The target is a four helix bundle protein from an Acidobacteriota bacterium.

Target sequence: MAAEGKRIKSFEDLFIFREARELAKLVYAFTRQGPAAKDWGFVDQIRRSAVSVLSNIAEGFDRQSRPEFIRALFIARGSCAEVRAQLLVVLDQKYLPAKDHEEMSARCRRLSAGIYNLIRHLRRPISAKITNA

Starting minibinder: GFTAEELEELEDLADAFMDAMNFGDDKEAIKKAAKPILEFLEKNKDKVSAKELKKIKKKYDDDDMKGVFDLLIPFIEEEEEEAAQ

Predicted structure:
Amino acid sequence: MAAEGKRIKSFEDLFIFREARELAKLVYAFTRQGPAAKDWGFVDQIRRSAVSVLSNIAEGFDRQSRPEFIRALFIARGSCAEVRAQLLVVLDQKYLPAKDHEEMSARCRRLSAGIYNLIRHLRRPISAKITNA
Amino acid sequence: GFTAEELEELEDLADAFMDAMNFGDDKEAIKKAAKPILEFLEKNKDKVSAKELKKIKKKYDDDDMKGVFDLLIPFIEEEEEEAAQ
Repeated sequence: MAAEGKRIKSFEDLFIFREARELAKLVYAFTRQGPAAKDWGFVDQIRRSAVSVLSNIAEGFDRQSRPEFIRALFIARGSCAEVRAQLLVVLDQKYLPAKDHEEMSARCRRLSAGIYNLIRHLRRPISAKITNA
Repeated sequence: GFTAEELEELEDLADAFMDAMNFGDDKEAIKKAAKPILEFLEKNKDKVSAKELKKIKKKYDDDDMKGVFDLLIPFIEEEEEEAAQ
């Protein structure tokens, strides 16, 4: 990653990490107080899923191995999908005002798309460069 | 719809935009990377919703690059959660 001449400093500088960190902050914020706070089993599950996203991005980045990073990004995207699914519970139970729910849902979609795009970037030259026909 | 060549061009432009989002902190660099996407969509406006193109242009003009990316997701990714929200 860093050897490619881009402005790469640490996983903290990645857009997808910043988005995952913000998602976790928002999840902790709305589950600490308000309608969701007493739903302890749900709170535990969504917090673990949100933290898992950023944790897997960070772990994969620091391995400095393209295949290992890709594997970790798929895992992070799976955890993001868990949060997206759990946000449907948030919607159904009215745990967030509609505007705040929309914001969190947009973050999850952006994060999932961003993770997938980075996976595509990391894989990009392999198939398109092979012309053994 | 977009031809295979147009889809490839759009994907290349989106990758450059995403690289700027992921690896750069400079708002001007990110906006500069988004501009070719807007030009591409304008050249191909017969193939995109006029309403969606107008929204994308407004987000760009307002320096809302996260908003630009959000509106590009249907063109960039095959994510079904867009349809399920």

All structures and outcomes here were computed, and none has been tested in the lab.

## Trial 1: K66Q and F69M

Both mutations fell in binder helix 4. K66 lay against target F15 and formed a salt bridge with E19, close to the like-charged R107, while F69 covered target R110, A113 and G114.

The pair was predicted to diminish binding, so the starting design stayed the parent. The variant could not be placed reliably on the target, and either mutation could have been responsible.

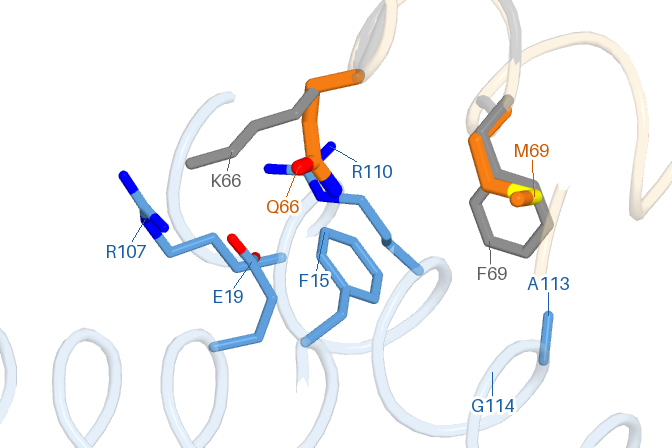
K66Q and F69M overlaid on the parent's pose near target F15, E19 and R110, with old side chains gray, new ones orange and target residues blue. Here and below, any dashes link polar atoms that lie close in one sampled model; the text goes by what most predictions agree on, which may be fewer bonds.

## Trial 2: K66D

K66D reversed the charge of the lysine that touched target F15 and E19.

This variant was predicted to bind more weakly and was dropped. Its position on the target was uncertain, but an acid near E19 may be repelled, and aspartate offers little nonpolar surface.

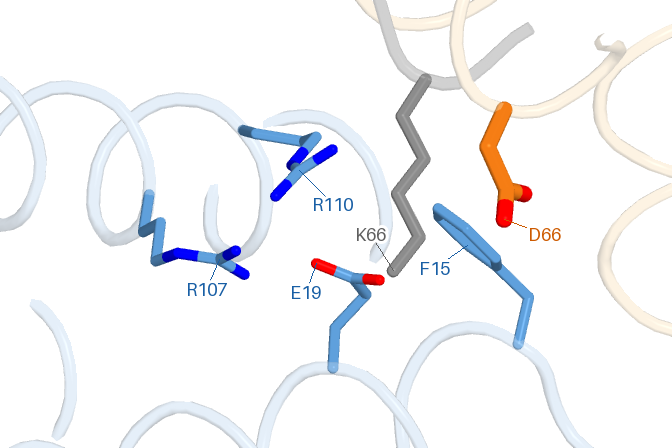
K66D with target F15, E19, R107 and R110.

## Trial 3: M21L

In binder helix 1, M21L replaced a methionine resting on target F15.

The swap was predicted to diminish binding and was not kept. No dependable pose emerged. Leucine is similarly hydrophobic, so its branched shape may have been the problem.

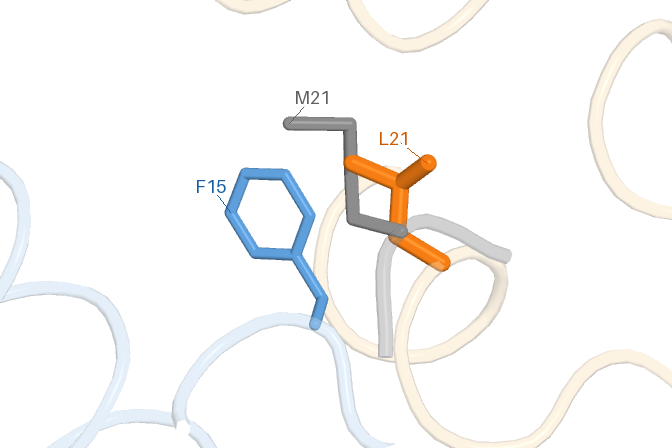
M21L beside target F15.

## Trial 4: M21Q

M21Q put a polar side chain in place of the same methionine against target F15.

Predicted binding was about unchanged, and the parent stayed. Q21 only grazed F15, and binder N22 lost its hydrogen bond to the target's I16 backbone. Glutamine's resemblance to methionine in length and flexibility may explain why it was tolerated where leucine was not.

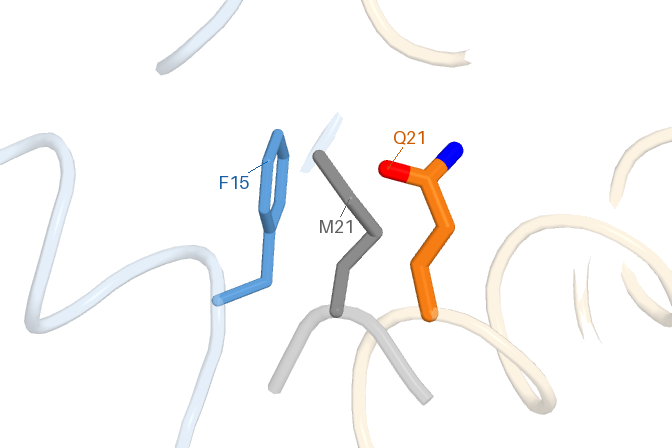
M21Q beside target F15.

## Trial 5: K66S

K66S substituted a small, neutral residue for the lysine contacting target F15 and E19.

The mutant was predicted to bind more weakly and was discarded. It had no well-defined placement. Perhaps serine was too small to provide any useful contact in exchange for the lysine's.

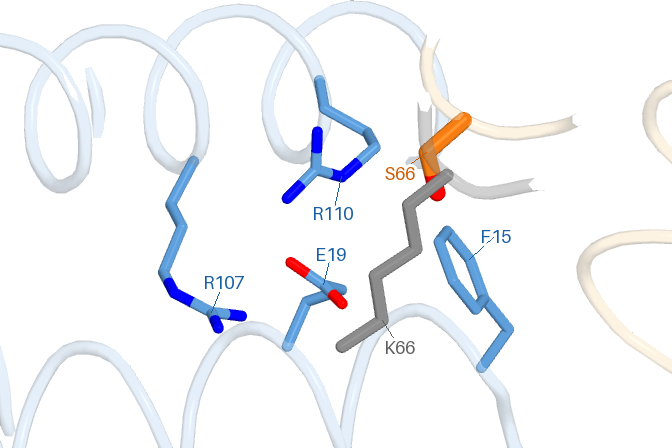
K66S with target F15, E19, R107 and R110.

## Trial 6: N22V and D70N

Binder N22, in helix 1, hydrogen bonded to the backbone of target F15 and I16. D70, in helix 4, formed a salt bridge with target R110.

Together, N22V and D70N were predicted to diminish binding, and neither was kept. The pose was unreliable. Valine's side chain cannot hydrogen bond and asparagine carries no charge, but their effects could not be separated.

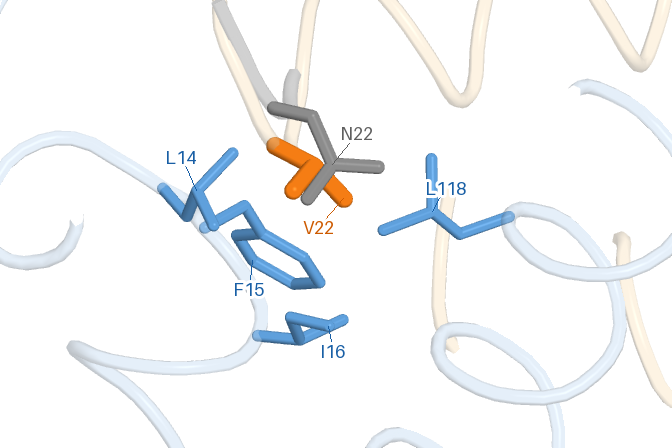
N22V overlaid on the parent's pose, with target L14, F15, I16 and L118.

## Trial 7: F23K and E81D

F23K replaced a helix 1 ring nestled among target M1, I8, L14 and L118. E81D altered a helix 4 residue with no lasting target contact.

Predicted binding hardly moved, so the parent remained. The binder shifted, leaving K23 brushing target K6 and D81 still unengaged. Binder N22 lost its bond to target I16 but reached I8, and the backbone of binder M21 bonded to target R18. These gains may have offset losing the ring.

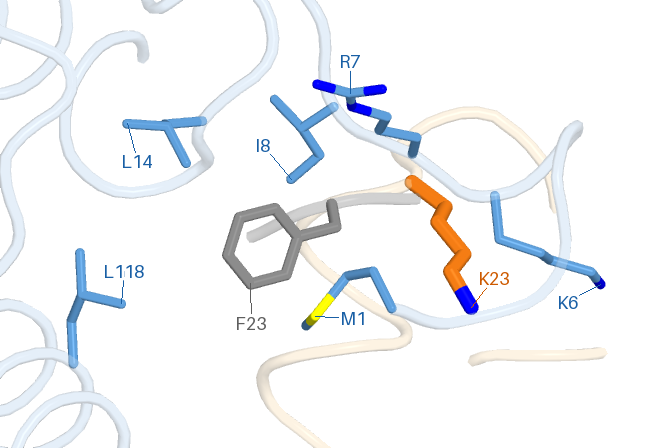
F23K with target K6, I8, L14 and L118.

## Trial 8: D70H and I73E

These helix 4 mutations both replaced contacts with target R110: the salt bridge from D70 and the nonpolar contact from I73.

The double mutant was predicted to bind more weakly and was set aside. With no trustworthy pose, the cause was unclear, though moving the negative charge along the helix evidently did not compensate.

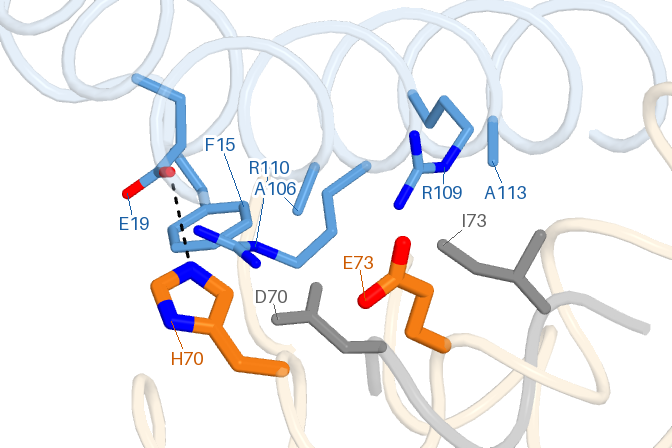
D70H and I73E near target A106, R109, R110 and A113.

## Trial 9: D70E and E81H

D70E lengthened the acid paired with target R110, and E81H changed a binder residue without a regular target partner.

The combination was predicted to diminish binding and was not carried forward. Its placement was uncertain. Glutamate's extra reach might suit R110 poorly, but E81H could not be ruled out.

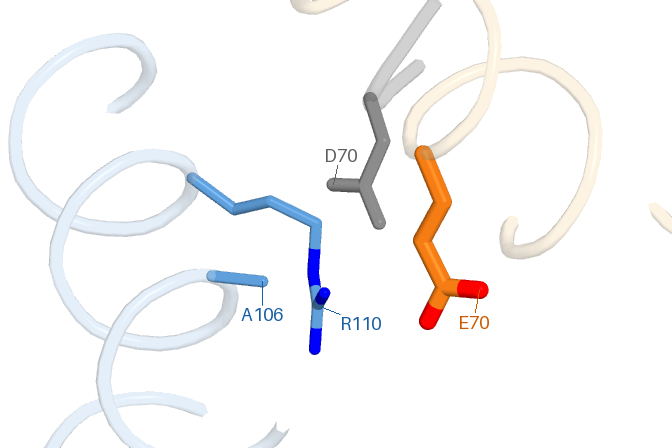
D70E with target A106 and R110.

## Trial 10: D70T

D70T, made alone, removed the charge from the binder's salt bridge with target R110.

The variant was predicted to bind about as tightly as the parent, which was retained. T70 hydrogen bonded to R110, suggesting that a short polar side chain can stand in for the acid.

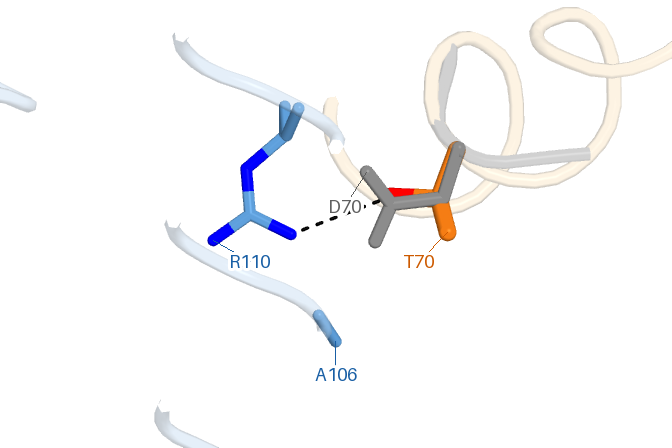
D70T with target A106 and R110.

## Trial 11: D15E and E81D

Binder D15, in helix 1, hydrogen bonded to target N117 and formed salt bridges with R120 and R124. D15E came with E81D, at a position lacking stable target contacts.

There was no real change in predicted binding, and the parent stood. In a shifted pose, E15 kept the salt bridges and traded N117 for target H121, while binder D12 gained a bridge to R120. The exchange appeared roughly even.

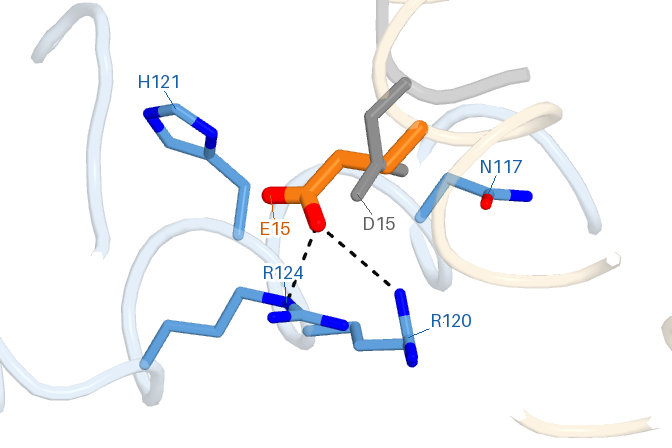
D15E with target N117, R120, H121 and R124.

## Trial 12: D15A and Q85R

D15A removed the acid that engaged target N117, R120 and R124. Q85R changed the binder's last residue, which had no persistent target contact.

The pair was predicted to boost binding and became the parent. A15 only skimmed N117 and R124, and R85 stayed unengaged. Binder D12 took over the R120 salt bridge from E11, and binder I76 met target A113. Alanine favors helices and may have eased a crowded cluster of acids, although it was never tested without Q85R.

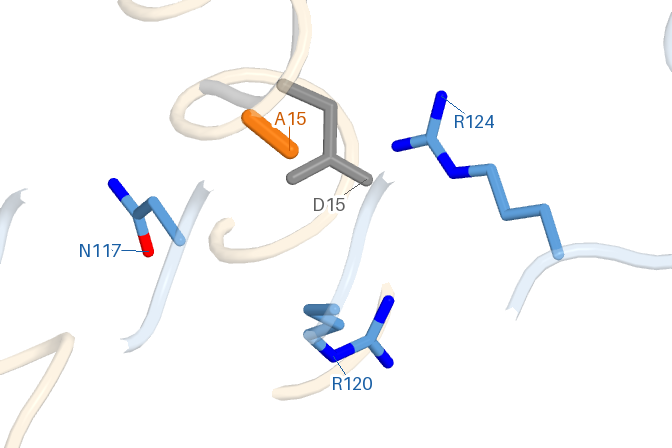
D15A with target N117, R120 and R124.

## Trial 13: F23H and I73P

In the new parent, F23 touched target I8, and I73 lay across target R109, R110 and A113.

F23H with I73P was predicted to diminish binding severely, and both were dropped. No credible pose was found. Proline probably disrupted helix 4, but histidine may have contributed too.

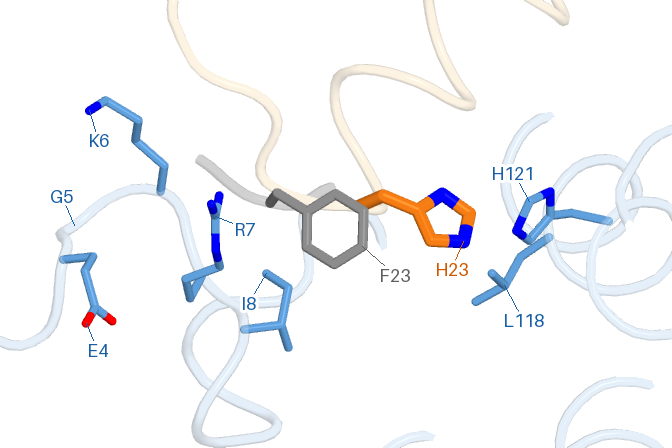
F23H near target K6, I8, L118 and H121.

## Trial 14: D19Y and F23K

Both mutations were in binder helix 1, where D19 rested against target H121 and F23 against I8.

This variant was predicted to bind far more weakly and was rejected. It lacked a reliable pose. F23K had been tolerated earlier, casting suspicion on the bulky tyrosine, though that was in a different parent.

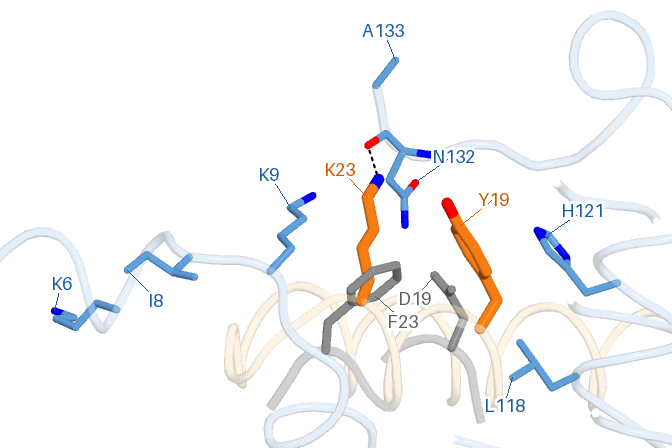
D19Y and F23K near target K6, I8, L118 and H121.

## Trial 15: K66T

K66T replaced a lysine that now touched target F15 and R110, pairing with E19 but sitting near the positive charges of R107 and R110.

The mutation was predicted to boost binding and was carried forward. T66 rested on R110, and binder E11 regained its salt bridge with target R120. Relief from repulsion may have outweighed losing E19. Serine had also removed the charge, so threonine's extra methyl group, or the changed parent, probably mattered.

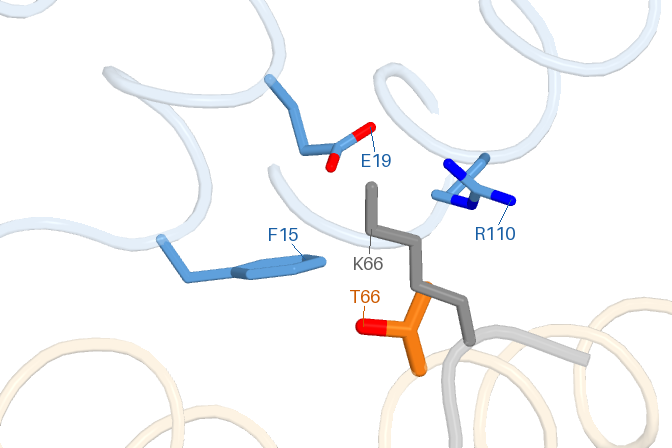
K66T with target F15, E19 and R110.

## Trial 16: T66V

T66V exchanged a hydroxyl for a methyl group on the threonine touching target R110.

The valine variant was predicted to bind more tightly and became the parent. V66 contacted both F15 and R110, and binder A15 settled against target N117. A nonpolar side chain likely suited the F15 ring and the aliphatic stem of R110.

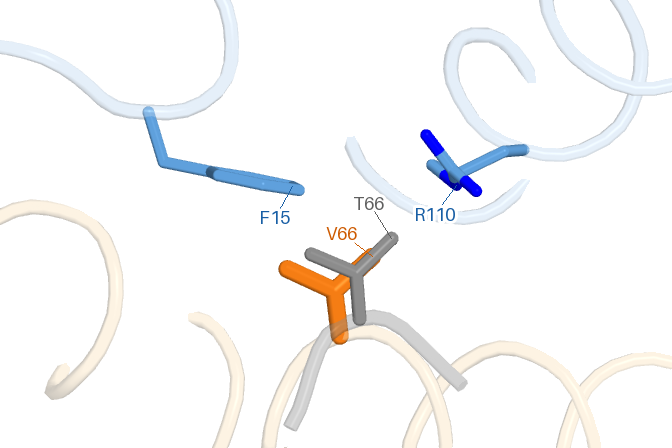
T66V with target F15 and R110.

## Trial 17: E11M and F23L

In binder helix 1, E11 lay against target Y116 and R120, while F23 now contacted target I8, L14, F61 and L118.

Together, E11M and F23L were predicted to boost binding, and both were kept. M11 leaned on R120, and L23 moved to target K6. The backbones of binder M11 and A15 bonded to target N117, replacing a bond from A14. Binder M21 gained a backbone bond to target R18, and N22 reached I8. Helix 1 may have seated better, but neither mutation could be credited alone.

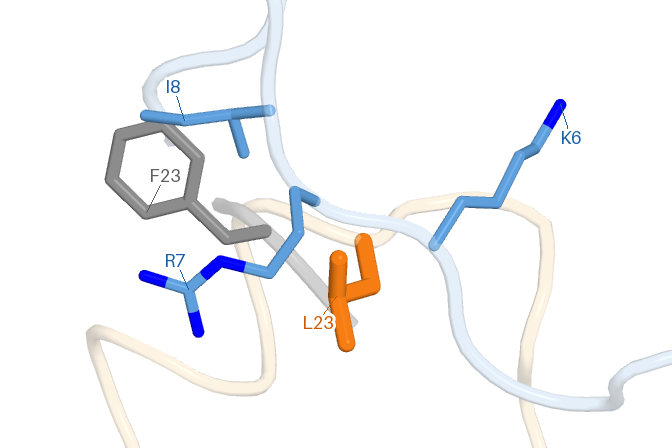
F23L, with the old binder overlaid on the new pose, near target K6, R7 and I8.

## The resulting design

The best design carried E11M, D15A, F23L, K66V and Q85R. It had a well-defined modelled interface and was predicted to bind far more tightly than the start.

Final sequence: GFTAEELEELMDLAAAFMDAMNLGDDKEAIKKAAKPILEFLEKNKDKVSAKELKKIKKKYDDDDMVGVFDLLIPFIEEEEEEAAR

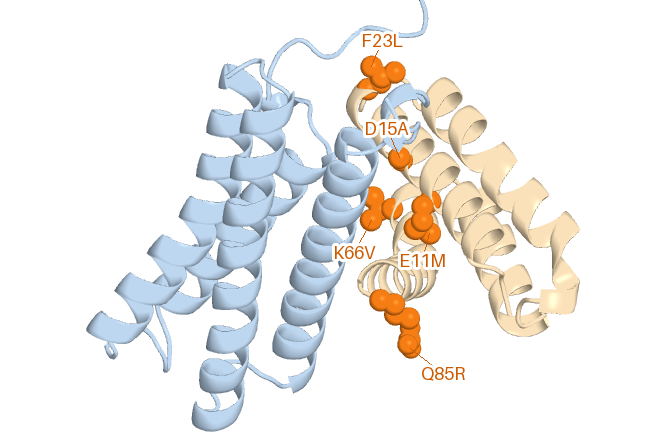
The final complex, with the target pale blue, the binder pale orange and side chains differing from the start as orange spheres.

The predictions favor a nonpolar center on binder helices 1 and 4. Binder M18, M21, V66, F69, I73 and I76 covered target F15, A113, G114 and the nearby side chains of R110, Y116 and N117. Position 66 did best with a compact, beta-branched hydrophobe, while position 21 seemed to want a long, flexible side chain. Small A15, alongside M11, accompanied backbone bonds to target N117, and binder N22 bonded to the target's F15 backbone. Position 23 did not require an aromatic ring.

Around that center, the predictions favor acids facing the target's arginines: binder E8 and D12 at R120 and R124, E79 at R120, E77 at R109, E80 at R77, and D70 at R110, where threonine also served. Not every salt bridge was worth keeping, as binder positions 15 and 66 showed.

The predictions disfavor leucine at binder position 21 and aspartate or serine at 66. Proline at 73 and tyrosine at 19 also look risky, though each was tried only alongside another mutation.